Designing a minibinder against pyrrolidone-carboxylate peptidase

The target is pyrrolidone-carboxylate peptidase from the Terrabacteria group.

Target sequence: MNLLVTAFEPFGGQKINPSQQILESLPSTIAGANIHTVVVPTVFATAGPAVVQAAQRESADAVVCLGQAGGRPQVCPERVAINVADAPIADNAGDTPSDRPIVADGPAAYFSTLPIKAMVAAMREAGVPAEVSNTAGTFVCNHLMYWVLHHLDVPAGFIHVPYCLEQVVDVAQPAMSVADMTRGISAALEALVQGRQAPAQGAGALH

Starting binder: MEKTPAERFEEAFAELFYGLDIDEYGDLGRRAKDAAIDALVNVWENGRSRADLSEEDVERFLEALEEVREAA

Predicted complex (target, then binder):
Amino acid sequence: MNLLVTAFEPFGGQKINPSQQILESLPSTIAGANIHTVVVPTVFATAGPAVVQAAQRESADAVVCLGQAGGRPQVCPERVAINVADAPIADNAGDTPSDRPIVADGPAAYFSTLPIKAMVAAMREAGVPAEVSNTAGTFVCNHLMYWVLHHLDVPAGFIHVPYCLEQVVDVAQPAMSVADMTRGISAALEALVQGRQAPAQGAGALH
Amino acid sequence: MEKTPAERFEEAFAELFYGLDIDEYGDLGRRAKDAAIDALVNVWENGRSRADLSEEDVERFLEALEEVREAA
């Protein structure tokens, strides 16, 4: 079994990206699956195609994309990607799409095809704060998730991670150590590889 | 030709996210975006696909969008 795990290059003037730091710490195998990694540019036009190409090259059976979500205190598998590019800042190529579809005439959204509730349960059991998020934003991370789900038929999704500690030394923001985030992501990937079922809790919507 | 709830959702989504400058509508715009996402999440949590959206699934979103339209 081949897993592709992706991360982003640093952006917004930052020298590091916690998703890239996590990739550097992942083992080469988890629960018998081979872990392949790729770091992609934080660029609307090229991140998605780069991941699709890497998934094809490595014959990936699943794709798990990682990215930074500053201000979040927990590791968050994303439930849904929406067909919207609306950049609050320029990407690393200077692009600032506003209220545009990611795929012209594509559906409004794609759901994650990863077992995100089982992954959250596994992360929590490993002692790592985690929850399912209902919005990946409208920047490059959401764009990548939508693109991958649109173009690949294997299980795929996105996990947002907090700032790492180095990024918040001088700023009052939530953060998590790379070691803790790596432990959480490894537990989530193990749950994915083992085909772990989500807990039979009342996770249905109240609305 | 009769549009399904899923087709009506897709059209309303495009209007809200591509056509309207909802940042100008403040809380109304935010609630309409939230209602669209809630509709999708509810379908997913009940094990259905977005192609199987029902009238009930989209009702709150379409009502919220109508409030934005009336404020425009």

Every structure here is generated by a model, and every effect on binding is predicted from those structures rather than measured.

1. What happens if the starting binder, our first template, takes Y to R at position 18, E to Q at position 45 and R to T at position 48? Y18 hydrogen-bonds to the target's N83 backbone and lies against R100 and P101, E45 forms salt bridges with target R79 and K117, and R48 grazes F111. Prediction: The replacements weaken binding, and the model cannot place the binder reliably. Losing an aromatic ring and an acid beside basic target residues could each contribute.

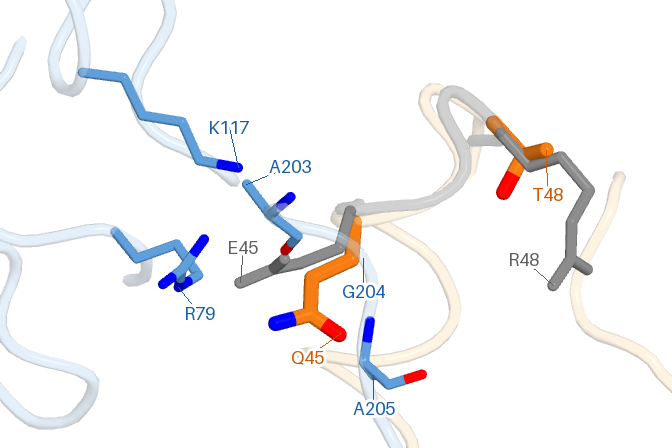
Replacements at binder positions 45 (E to Q) and 48 (R to T), overlaid on the template's pose near target R79 and K117, with old side chains gray, new ones orange and target residues blue. Here and below, any dashes link polar atoms that lie close in one sampled model; the discussion ignores those that don't recur across predictions.

2. How does L to M at position 40 fare alongside E to Q at position 45? In the binder's second helix, L40 rests on target A109 and F111, while E45 pairs with R79 and K117. Prediction: This combination impairs binding and leaves the pose uncertain. Both designs so far remove the charge at 45, making it a suspect, though flexible methionine may also fit less well than leucine.

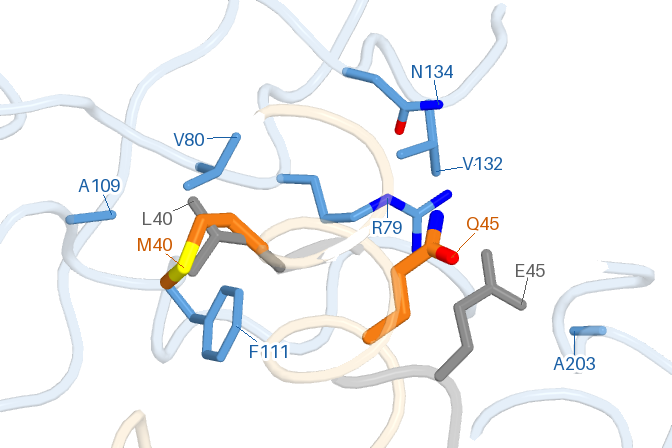
L to M at position 40 and E to Q at position 45, overlaid on the template's pose near target R79, A109 and F111.

3. What about I to V at position 22, K to R at position 33 and R to I at position 50? Binder I22 and K33 have no lasting target contact. R50, in a loop, touches target P107 and A109 and hydrogen-bonds to the A109 backbone. Prediction: Binding strengthens greatly, and this design becomes the template. I50 gives up the hydrogen bond and settles against A109 and F111, while V22 and R33 make no persistent contact. A hydrocarbon side chain plausibly suits this nonpolar patch, although the three replacements are not separated here.

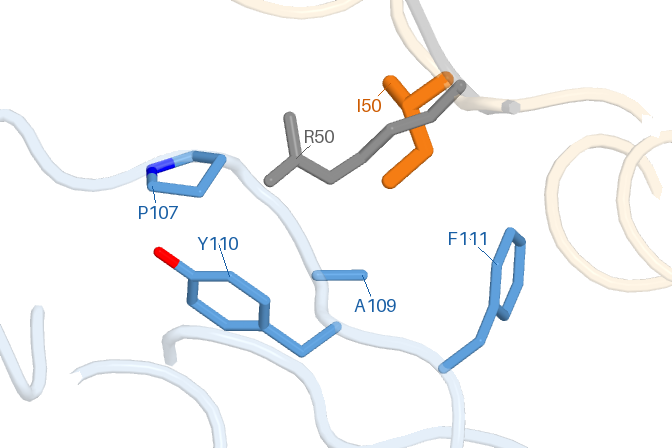
R to I at position 50, with target P107, A109, Y110 and F111.

4. Now consider Y to E at position 18, W to I at position 44 and I to L at position 50: which way does binding go? Y18 meets target N83, R100 and P101; W44, in the second helix, covers R79, F111, I116 and K117; I50 touches A109 and F111. Prediction: The set strongly destabilizes the complex, and no dependable pose emerges. Removing two aromatic side chains may cost too much packing, but the blame cannot be divided.

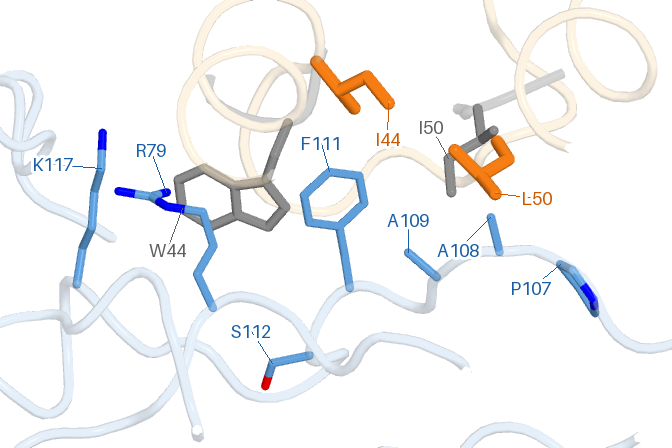
W to I at position 44 and I to L at position 50, near target R79, A109, F111 and K117.

5. What if I to L at position 50 is paired with E to A at position 59? I50 sits against target A109 and F111, and E59, in the binder's third helix, has no regular target partner. Prediction: The pair is beneficial, and both replacements enter the template. L50 keeps the same partners and A59 gains none, so the contacts do not explain the improvement. Alanine's preference for helices might help the binder's own fold.

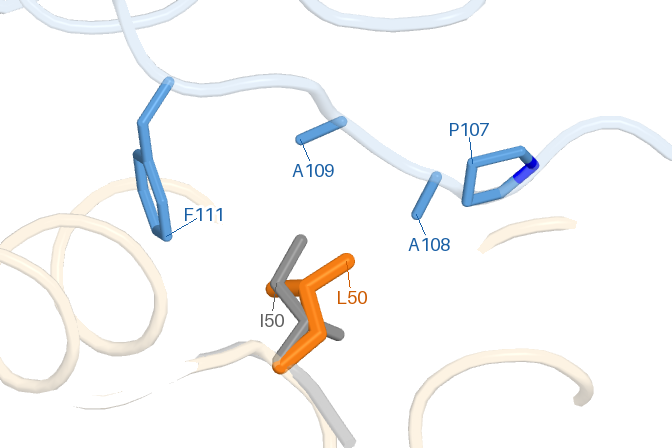
I to L at position 50, with target P107, A108, A109 and F111.

6. What follows from F to L at position 17 together with L to A at position 50? F17, in the first helix, leans on target V84, and L50 on A109 and F111. Prediction: Binding weakens sharply, and the binder's placement becomes unreliable. Both side chains stay nonpolar but shrink, so either may fall short of the surface it covered.

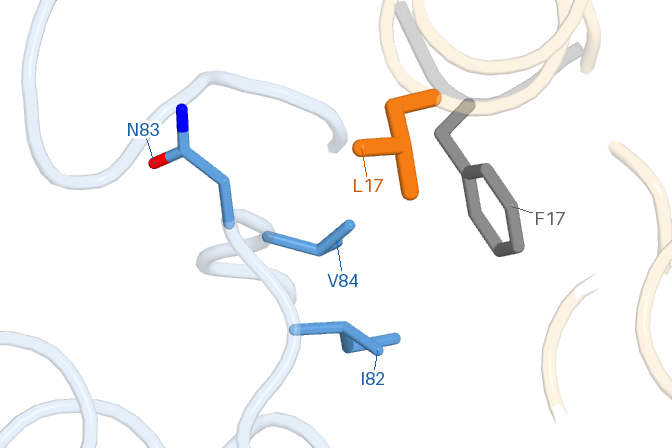
F to L at position 17, overlaid on the template's pose beside target I82, N83 and V84.

7. Does R to K at position 33 matter on its own? In the current template, this second-helix arginine just brushes target D86 and D99. Prediction: The replacement is neutral, and R33 stays. Lysine keeps the positive charge but holds no steady contact. This suggests that the gain in design 3 comes from position 50 or 22, with 50 the likelier because it touches the target.

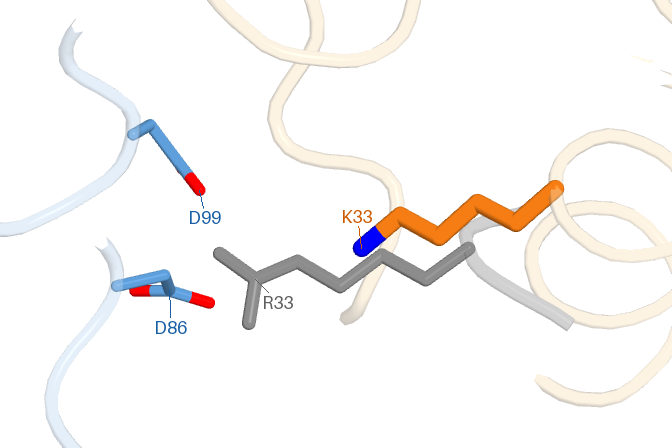
R to K at position 33, with target D86 and D99.

8. How does the second helix respond to R to A at position 33, L to V at position 40 and V to Q at position 41? R33 skims target D86 and D99, L40 contacts A109 and F111, and V41 lies against R79 and N134. Prediction: Together they severely impair binding, with no trustworthy pose. Valine has less reach than leucine, glutamine puts a polar group into a packed site, and alanine removes a charge near target acids. Any of these could matter.

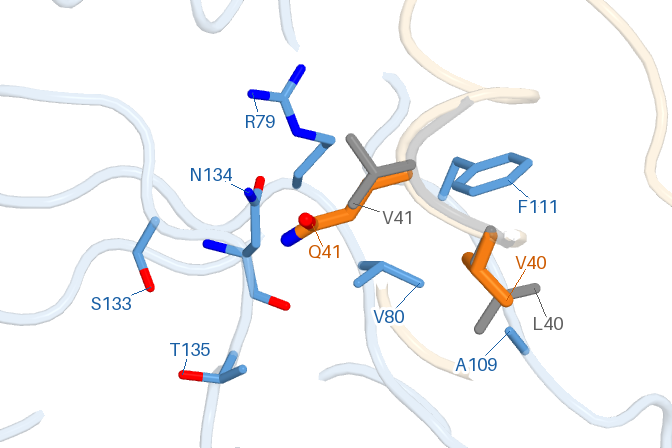
L to V at position 40 and V to Q at position 41, overlaid on the template's pose near target R79, A109, F111 and N134.

9. What does W to Q at position 44 do alone? The tryptophan spreads across target R79, F111, I116 and K117. Prediction: It stabilizes the complex, and Q44 joins the template. Glutamine no longer reaches I116 or K117, but it still lies against R79 and F111 and adds a hydrogen bond to R79. Binder E45 also gains packing against R79, while binder V43 loses touch with F111. A polar partner for the target's arginine seems to be worth more here than bulk.

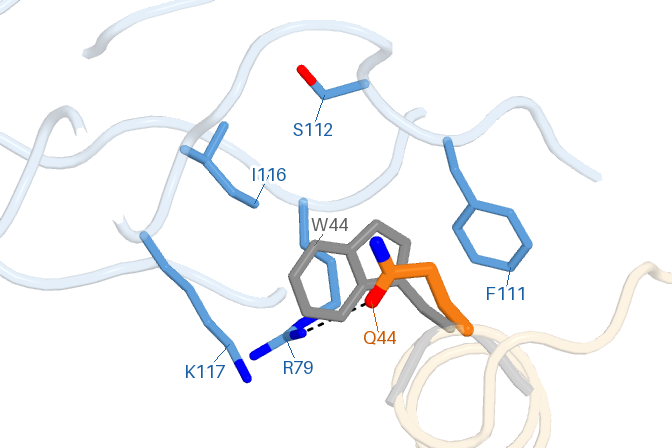
W to Q at position 44, with target R79, F111, S112, I116 and K117.

10. What comes of A to L at position 36, L to E at position 62 and A to V at position 64? A36 in the second helix, like L62 and A64 in the third, has no consistent target contact. Prediction: The combination is unfavorable. L36 reaches target I82 and binder F13 picks up N83, but binder E45 loses its packing on R79. Binder D21 and D23 also come near target D99 and D86, respectively. Repulsion between these acids, or a disturbed third helix, may outweigh the added contacts.

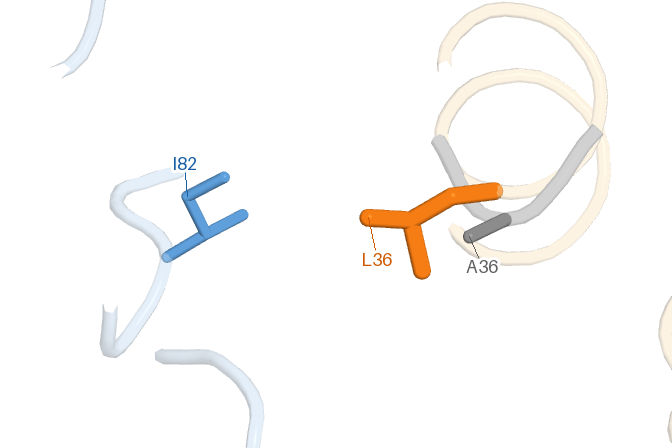
A to L at position 36, beside target I82.

11. What is the effect of F to M at position 13? This first-helix ring nestles against target I82, V84 and A108. Prediction: The replacement is highly deleterious, and the model finds no convincing pose. Since nothing else changes, the loss traces to this position. Methionine is hydrophobic too, so the site probably needs the breadth and rigidity of the ring.

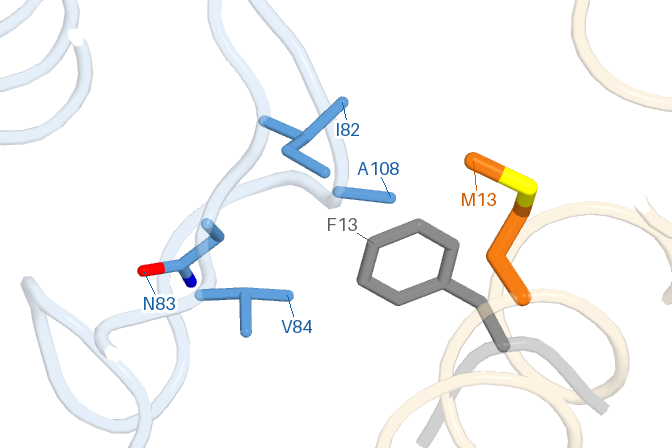
F to M at position 13, with target I82, N83, V84 and A108.

12. And F to L at position 13, combined with E to F at position 45 and L to M at position 50? F13 contacts target I82, V84 and A108, E45 has a salt bridge with R79, and L50 touches A109 and F111. Prediction: Binding is much weaker and the pose is unresolved. This agrees with a need for the ring at 13, though the lost salt bridge and the methionine at 50 may share responsibility.

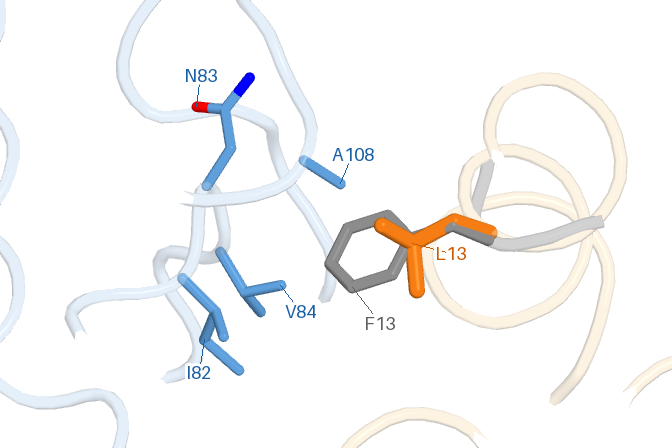
F to L at position 13, overlaid on the template's pose near target I82, N83, V84 and A108.

13. Does the complex notice L to I at position 50 by itself? The loop leucine rests on target A109 and F111. Prediction: Binding is essentially unchanged, so L50 remains. Isoleucine keeps both partners, and binder D21 comes close to the like-charged target D99. The patch appears to accept either isomer. That points toward A59 as the source of the gain in design 5, although the template has since changed at position 44.

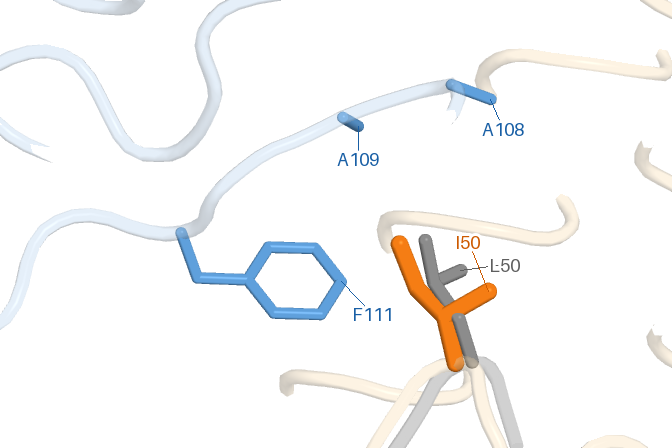
L to I at position 50, with target A108, A109 and F111.

14. What should we expect from D to S at position 23 and L to Y at position 65? Neither D23, in a loop, nor L65, in the third helix, keeps contact with the target. Prediction: The pair greatly destabilizes the complex. The new residues do not engage the target either, yet the interface shifts. Binder Q44 loses its hydrogen bond and packing with R79, and F13 loses I82, while V43 gains F111 and L50 gains A108. A change in the binder's own fold may be displacing its contact residues.

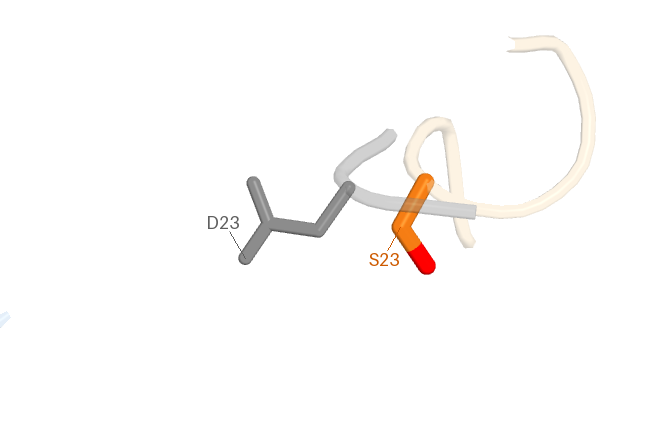
D to S at position 23, with no target residue near enough to be drawn.

15. Where does a charge reversal, R to E at position 30, lead? R30 is in the second helix, without a stable target contact. Prediction: The effect is neutral, and the template keeps R30. E30 finds no partner either, and binder D21 again approaches target D99. The charge at 30 probably lies too far from the target to matter much.

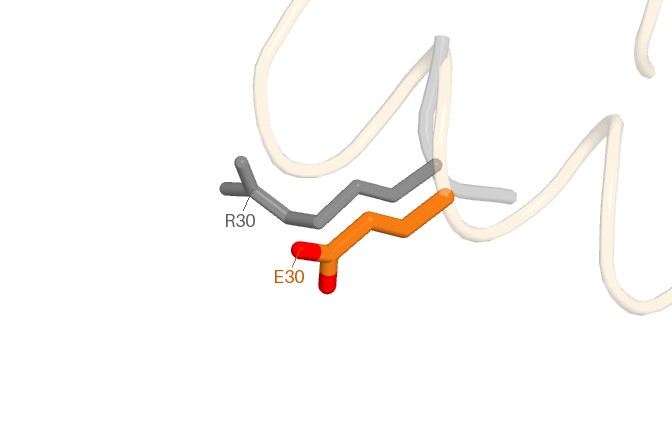
R to E at position 30, with no target residue within drawing range.

16. What happens with E to L at position 45 alone? The glutamate both lies against target R79 and forms a salt bridge with it. Prediction: The replacement weakens binding and is not kept. Leucine preserves the packing on R79 but cannot pair with its charge. The acid itself therefore seems useful, consistent with the losses in designs carrying Q or F here.

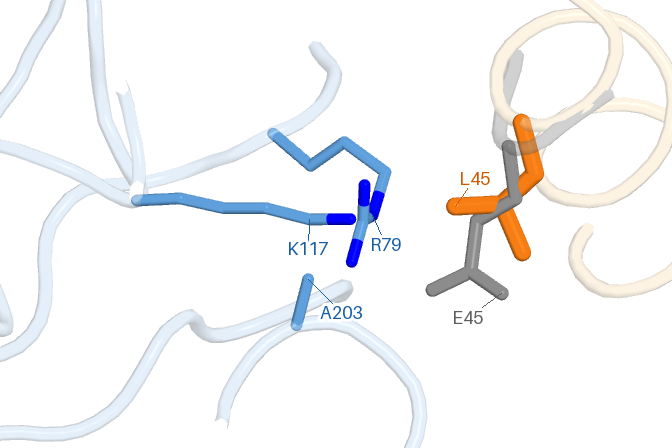
E to L at position 45, with target R79, K117 and A203.

The best design overall is design 9, which is predicted to bind far more strongly than the starting binder and has a confidently modelled interface. It carries V22, R33, Q44, L50 and A59.

Final binder: MEKTPAERFEEAFAELFYGLDVDEYGDLGRRARDAAIDALVNVQENGRSLADLSEEDVARFLEALEEVREAA

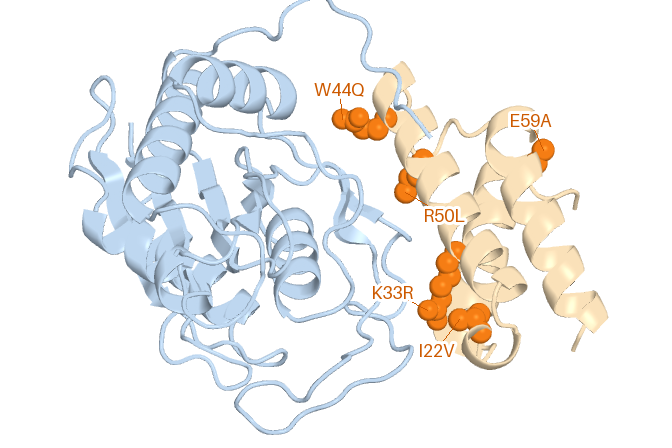
The whole final complex, with the target pale blue, the binder pale orange and side chains that differ from the start as orange spheres.

What does this target want from a binder? The predictions favor nonpolar cover for two patches. Over target I82, V84 and A108, the binder places F9, F13, F17 and I37, with the clearest evidence for an aromatic ring at 13. Over target A109 and F111, it places L40 and either leucine or isoleucine at 50. At target R79, the predictions favor polar partners: glutamine at binder position 44 for a hydrogen bond and glutamate at 45 for a salt bridge, with V41 packed alongside.

Binder E10 and Y18 add hydrogen bonds to the target backbone at A108 and N83. Binder R33 forms a salt bridge with target D99 in the final model, although lysine is predicted to serve about as well.

The predictions argue against giving up the ring at 13 or the charge at 45. Less firmly, because these replacements come only in combinations, they disfavor smaller side chains at 17, 40 and 50, a charged residue at 18, and swapping the third-helix leucines at 62 and 65 for more polar residues. Even replacements that never touch the target can weaken predicted binding, probably by changing how the binder presents the residues that do.